# Side-chain variants of a minibinder against thioredoxin

## The starting design and its footprint

The starting design is an 85-residue minibinder that lays a β-strand along a surface loop of its target, thioredoxin. All structures and binding outcomes described here are computed predictions, not measurements.

Target sequence: MDQLELSDFDVDQQLLQLPGISLLIFTSVGCASCRYARQQLPRLGLPVQRLCWIDAEENGGAVERYEVFHLPALFIVRDGEFFGALRAPLTESAIRAALNLGLIREPDELP

Starting binder: NARRLTLEEALALLREAAAERPRVSGRREGDIIYLRIERPDGSFEDFEIVFPESDEVAIRSIQSAMPGYLVIQNDDGTMTIIERR

Co-folded model of the target and the binder:
């Protein structure tokens, strides 16, 4: 499972061209639960091709477009299509269940 | 060191500070909101406000004082307040 750091400048291009499932994650350095997510999510056996991190403090454009009001915020993207927010406790089983439910939704364009 | 302000004083301070394009952060504990305004040179000021309203009302109040910023509630009770770009 790969990890990428994305920004306002490249998030659209990267998500549109990257194959498979990307889990997009907004975090802030000052947010303790975000630091926990950065440490723990890479250690989970998640059925995704990559984690894509966005620092909310440096990337206000993406924060606004994805309508991020709470951190950490997770979103599901597959093959350039948007499958909405992932809202689950940050455990392997909860995230797997939320991914399965999210990926059966009707896909949408990226925000 | 944090100065306790009325809501009106805090909102006025936030409106004035916004012109300097600061980084602003916040934390809510019960009825008290603690705010930090950090200037680009690394200096900062801390304030506290007695604000018995809901988190939603608090976020909207801060958002209204600084319309060029986005206010985000962190899961740990802190707030992230960032400049729109």
């Amino acid at each position: 499972m790969d990890q990428l750091e994305l920004s306002d400048f490249d998030v659209d291009q990267q998500l549109l061209q990257l194959p498979g499932i990307s889990l997009l994650i907004f975090t802030s350095v000052g947010c303790a639960s975000c630091r926990y997510a950065r440490q723990q999510l890479p250690r989970l056996g998640l059925p995704v091709q990559r984690l894509c991190w966005i620092d909310a403090e440096e990337n206000g454009g993406a924060v606004e477009r994805y309508e991020v009001f709470h951190l950490p915020a997770l979103f599901i993207v597959r093959d350039g299509e948007f499958f909405g927010a992932l809202r689950a406790p940050l455990t392997e089983s909860a995230i797997r269940a939320a991914l399965n439910l999210g990926l059966i939704r009707e896909p949408d364009e990226l925000p | 060191n944090a100065r306790r302000l009325t809501l009106e004083e805090a909102l006025a301070l936030l409106r004035e500070a916004a012109a300097e394009r600061p980084r602003v952060s916040g934390r809510r504990e019960g009825d008290i909101i603690y705010l930090r305004i950090e200037r680009p040179d690394g200096s900062f000021e801390d304030f506290e406000i007695v604000f018995p309203e809901s988190d939603e009302v608090a976020i909207r109040s801060i958002q209204s004082a600084m319309p060029g910023y986005l206010v985000i509630q962190n899961d740990d009770g802190t707030m992230t307040i960032i400049e729109r770009r």

Strand 5 of the binder runs beside target residues Phe69 to Leu71. Binder Gln73 forms backbone hydrogen bonds with target Phe69 and Leu71, and binder Asp75, in the following loop, continues the pairing with Leu71. On the same strand, Leu70 rests on target Val63 and Glu64, Ile72 sits among target Val63, Phe69, His70 and Leu71, and Asn74 lies against target Cys31.

Further along the binder, Asp76 hydrogen bonds to the backbone of target Ala32. On strand 6, Thr80 hydrogen bonds to target Ser28 and Ile82 meets target Ala56, Glu57 and Val63. Binder Arg23 and Arg84 form salt bridges with target Glu57 and Glu64, respectively.

Each mutant carries one swap in the binder and is compared with the parent sequence, meaning the best design up to that point.

## Strands 5 and 6

I72L is predicted to be neutral for binding. Leucine keeps the size and hydrophobicity that isoleucine presents to target Val63, Phe69, His70 and Leu71, which may account for the similar result. The mutant cannot be placed reliably on the target, and the parent sequence stays.

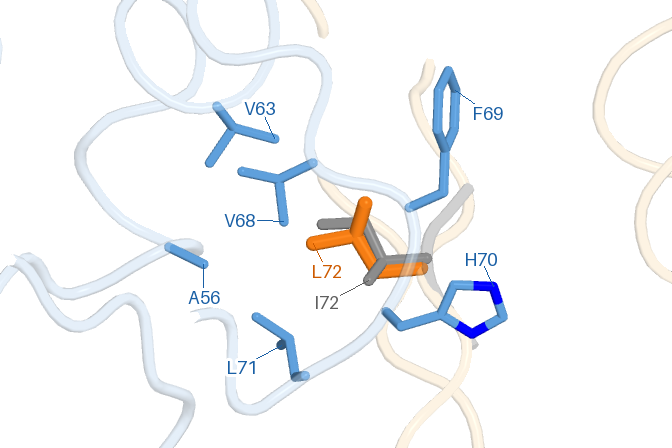
I72L beside target Val63, Phe69, His70 and Leu71, with the old side chain in gray, the new one in orange and target residues in blue. In every panel, a dashed line is a polar contact in that particular model; the text goes by what most predictions agree on, which may be fewer bonds.

Computed for I82Y: weaker binding to the target. Binder Ile82 lies against target Ala56, Glu57 and Val63, where a bulky tyrosine ring may lack room. Crowding is only an inference, since the mutant's position is uncertain.

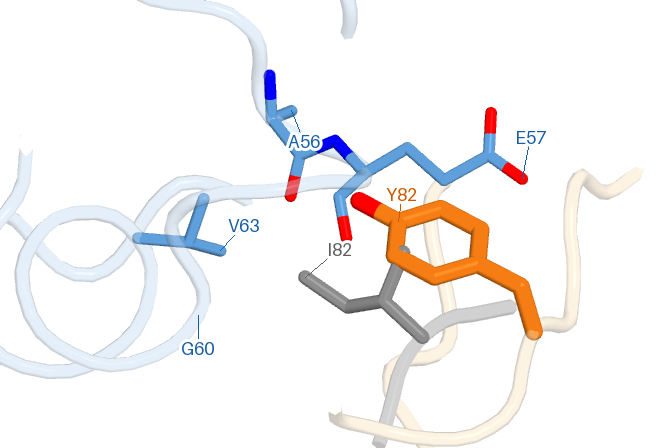
I82Y with target Ala56, Glu57, Gly60 and Val63.

T78M is predicted to weaken binding to the target. Binder Thr78, on strand 6, only grazes target Gly30, and the methionine mutant has no dependable bound structure. The contacts do not explain the loss.

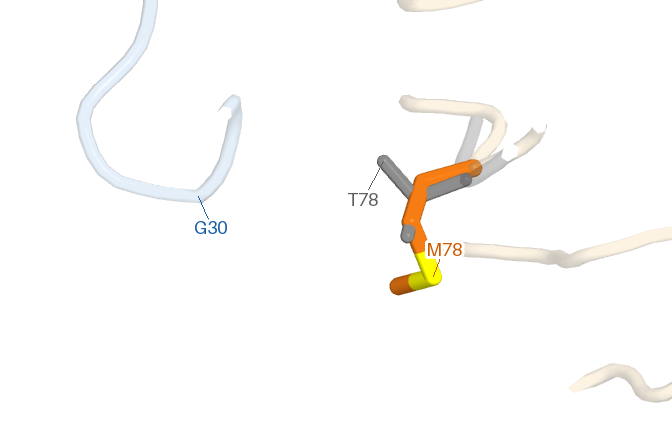
T78M near target Gly30.

## The loop between the strands

The prediction for D75F is that binding is sharply up. Binder Asp75 touches target Pro72 and pairs with the backbone of target Leu71. Phenylalanine keeps both interactions and adds packing against target His70 and Leu71, while binder Ile82 loses touch with target Val63. The ring plausibly covers this largely nonpolar patch better than a small, charged carboxylate does. This mutant becomes the parent sequence.

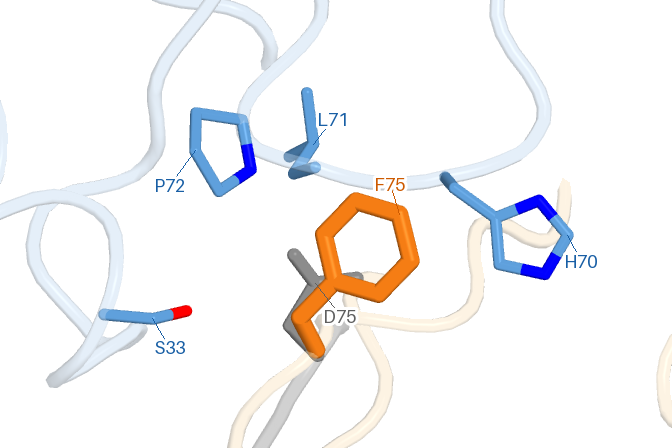
D75F with target Ser33, His70, Leu71 and Pro72.

Introduced into the parent sequence, F75H produces a predicted loss in binding. Histidine retains the backbone bond and the contact with target His70, but no longer rests on target Leu71 or Pro72. A smaller, more polar ring appears less suited to those residues, and binder Phe75 is kept.

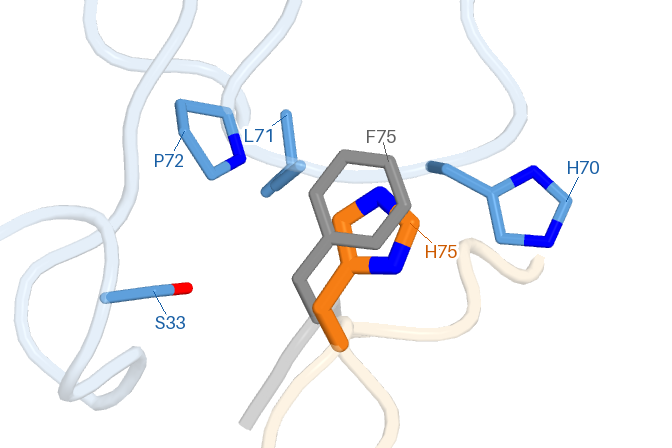
F75H with target Ser33, His70, Leu71 and Pro72.

## Side chains along strand 5

Q73L is predicted to be unfavorable for binding. Like glutamine, leucine pairs through its backbone with target Phe69 and Leu71 and lies against target His70. The difference appears at binder Phe75, which gives up its packing on target His70, Leu71 and Pro72 for target Ser33. The cost may therefore be indirect.

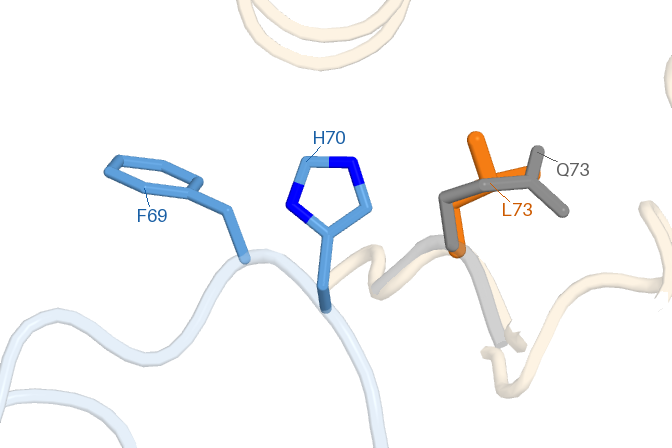
Q73L beside target Phe69 and His70.

Computed for I72A: much weaker binding to the target. A methyl group is unlikely to fill the space that isoleucine occupies among target Val63, Phe69, His70 and Leu71. Lost hydrophobic burial is a likely cause, although no reliable arrangement emerges for the mutant.

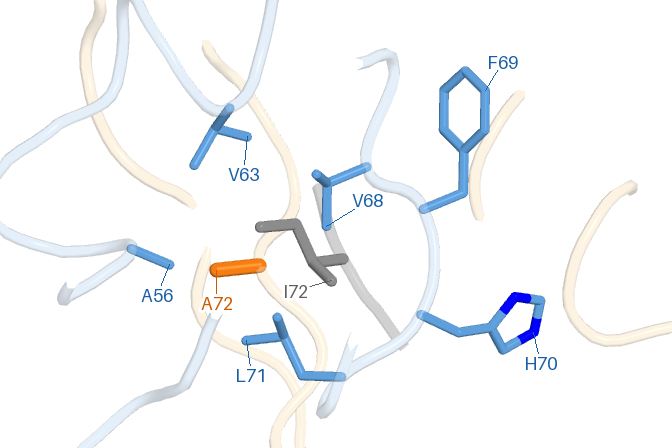
I72A laid onto the parent's pose, with target Val63, Phe69, His70 and Leu71.

N74Y greatly weakens predicted binding. The compact binder Asn74 sits against target Cys31, between binder residues whose backbones bond to the target. Tyrosine may be too large to fit without disturbing that pairing, but its own contacts remain unresolved.

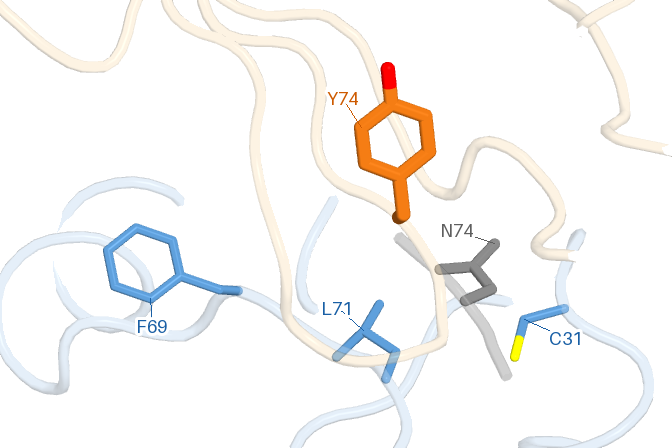
N74Y laid onto the parent's pose, with target Cys31, Phe69 and Leu71.

For L70W, the computed call is that binding is far down. In this parent sequence, binder Leu70 rests on Gly60 and Glu64 of a target helix. A rigid indole may not fit so close to the helix, though the mutant's placement is too uncertain to show a clash.

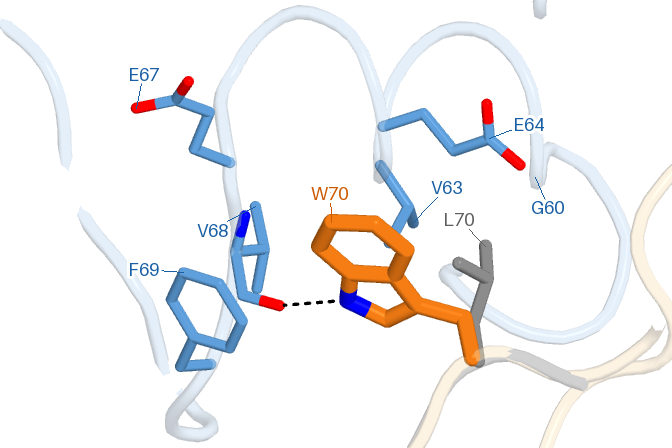
L70W with target Gly60, Val63, Glu64 and their neighbors.

Introduced into the parent sequence, I72F produces a predicted gain in binding. Phenylalanine keeps isoleucine's contacts with target Val63 and Leu71 and exchanges target Phe69 and His70 for Ala56 and Val68. Its partners are now all nonpolar, suggesting that the ring fills a hydrophobic pocket more completely.

The surrounding contacts shift too. On binder helix 2, Asp55 now packs against target His70 and Glu56 against target Phe69. Binder Leu70 moves from target Gly60 and Glu64 to Glu57, and binder Asp76 loses its hydrogen bond to target Ala32. The swap joins D75F in the parent sequence.

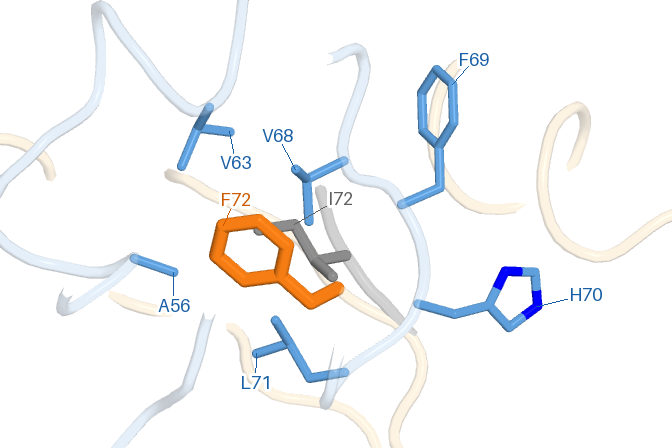
I72F among target Ala56, Val63, Val68, Phe69, His70 and Leu71.

Q73L, repeated with binder Phe72 present, is predicted to be neutral for binding. The backbone bonds and the contact with target His70 persist, and Phe72 additionally touches target Phe69. This time binder Phe75 keeps its contacts, which may be why the earlier penalty is absent. Gln73 stays in the parent sequence.

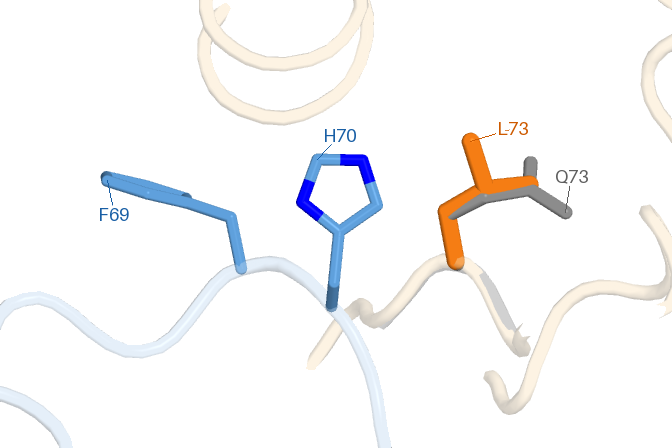
Q73L with target Phe69 and His70.

Computed for F72W: much weaker binding to the target. Tryptophan still touches target Ala56 and Leu71, but trades target Val63 and Val68 for Glu57 and Phe69. Binder Gln73 and Phe75 lose their backbone bonds to target Leu71, and binder Asn74 leaves target Cys31, as if the larger ring were prying the strand away. New contacts elsewhere, including a salt bridge from binder Arg60 to target Glu67, do not compensate.

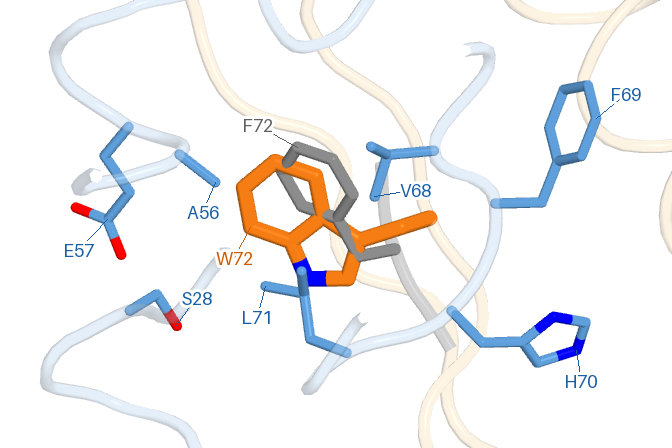
F72W with target Ala56, Glu57, Val68, Phe69 and Leu71.

## The segment paired with target Leu71

F75D leaves predicted binding essentially unchanged. Restoring aspartate removes packing against target Leu71 but preserves the backbone bond to it and the contact with target Pro72. Given the large earlier effect of D75F, the ring seems to matter less once binder Phe72 is present, perhaps because that residue now holds the strand in place. The parent sequence retains Phe75.

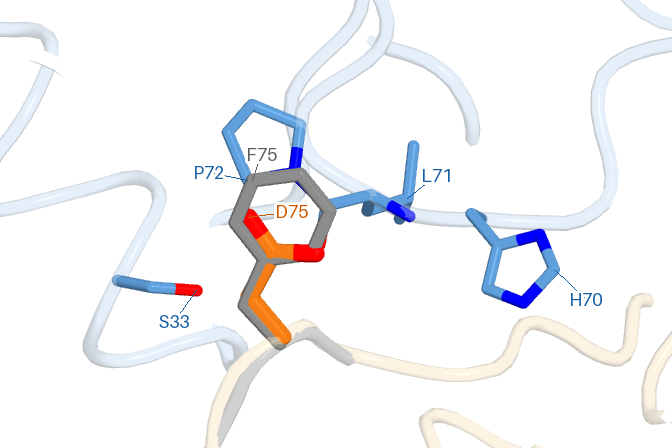
F75D with target Ser33, His70, Leu71 and Pro72.

The prediction for Q73M is that binding is flat. Methionine reproduces glutamine's backbone bonds to target Phe69 and Leu71 and its contact with target His70. The position appears to act mainly through its backbone in this parent sequence, and the swap is not carried forward.

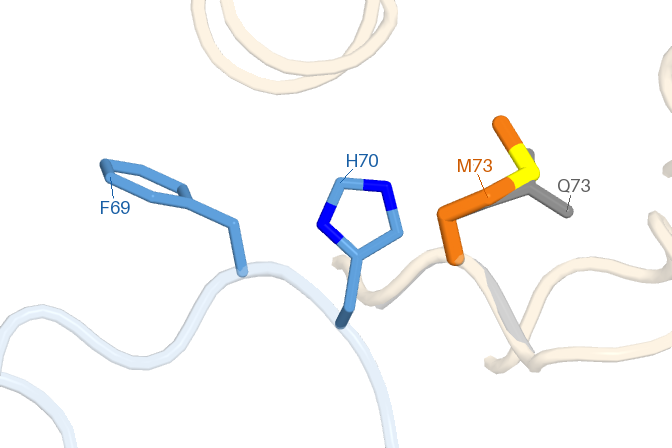
Q73M beside target Phe69 and His70.

## Helix 2 and strand 6

Introduced into the parent sequence, D55H produces a large predicted loss in binding. Binder Asp55 hydrogen bonds to target His70 and lies against it, whereas histidine makes only glancing contact. A short carboxylate is a good acceptor for an imidazole NH, and the replacement ring probably cannot match its geometry or charge.

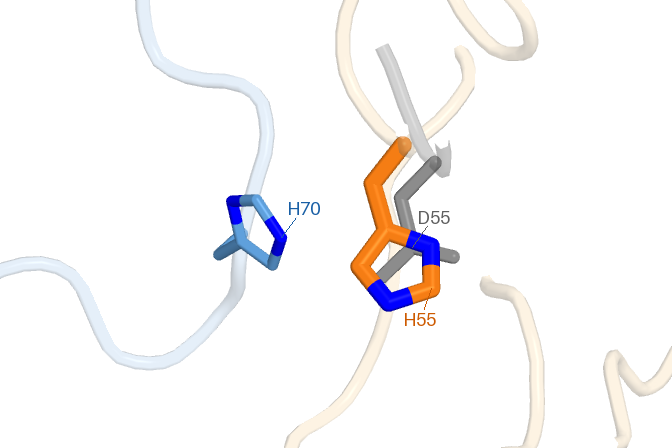
D55H beside target His70.

I82A is predicted to be favorable for binding. In this parent sequence, binder Ile82 touches only target Glu57, and alanine keeps that contact. Binder Asp76 regains its hydrogen bond to the backbone of target Ala32, and binder Thr80 comes against target Glu57. A smaller side chain may let strand 6 settle closer, consistent with the earlier result for tyrosine. The swap enters the parent sequence.

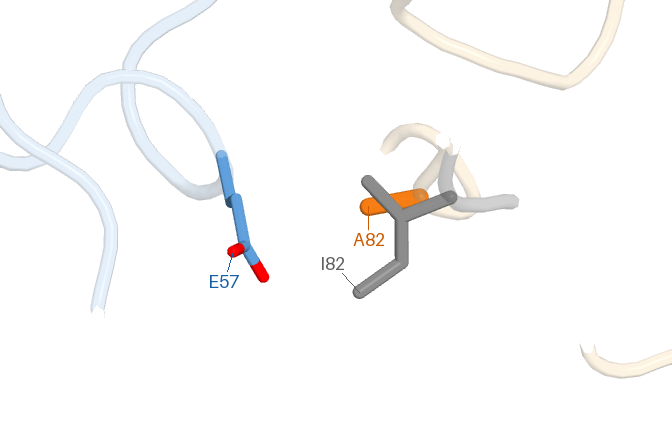
I82A beside target Glu57.

Computed for R60F: essentially unaltered binding to the target. Binder Arg60, on helix 2, leans on target Phe69, while phenylalanine finds no lasting contact with the target. The arginine contact therefore seems to contribute little, and the parent sequence stays as it is.

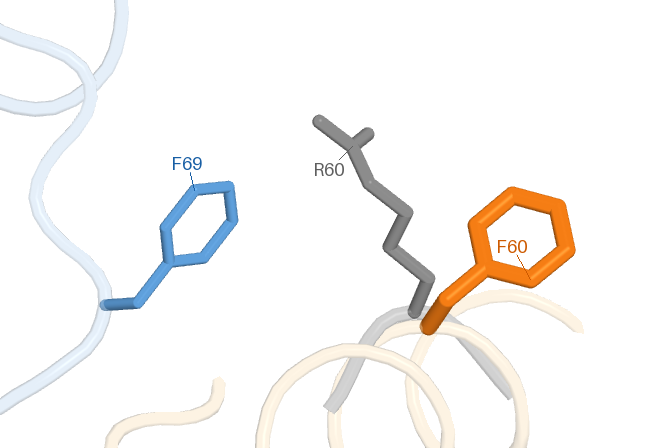
R60F near target Phe69.

## The complete interface

The best design of the series carries I72F, D75F and I82A. Its interface is modelled with confidence, and its predicted binding is far stronger than that of the starting design.

Final binder: NARRLTLEEALALLREAAAERPRVSGRREGDIIYLRIERPDGSFEDFEIVFPESDEVAIRSIQSAMPGYLVFQNFDGTMTIAERR

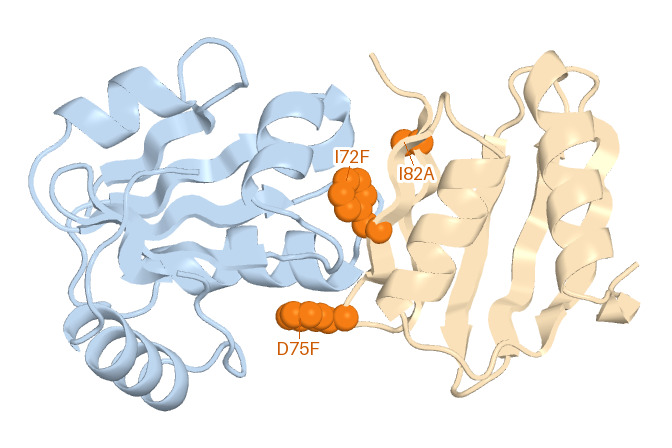
The final complex, with the target in pale blue, the binder in pale orange and the side chains changed by I72F, D75F and I82A as orange spheres.

The predictions favor a binder strand that pairs with the backbone of target Phe69 and Leu71 and places a hydrophobic side chain among target Ala56, Val63, Val68 and Leu71. Phenylalanine serves best at that site, binder position 72. Isoleucine and leucine perform alike, while alanine appears much too small and tryptophan too large.

Binder position 75 favors phenylalanine alongside Ile72, but aspartate does about as well alongside Phe72, and in the final design the ring rests on target Ser33. With Phe72 present, binder position 73 accepts glutamine, leucine or methionine, so tolerance at these sites depends on their neighbors.

Around this core, the predictions favor aspartate at binder position 55 to hydrogen bond with target His70, and a small residue at position 82 beside target Glu57. Position 60 shows no preference between arginine and phenylalanine. They disfavor histidine at 55 or 75, any swap that breaks the backbone pairing, and the added bulk of tryptophan at 70, tyrosine at 74 or 82, or methionine at 78.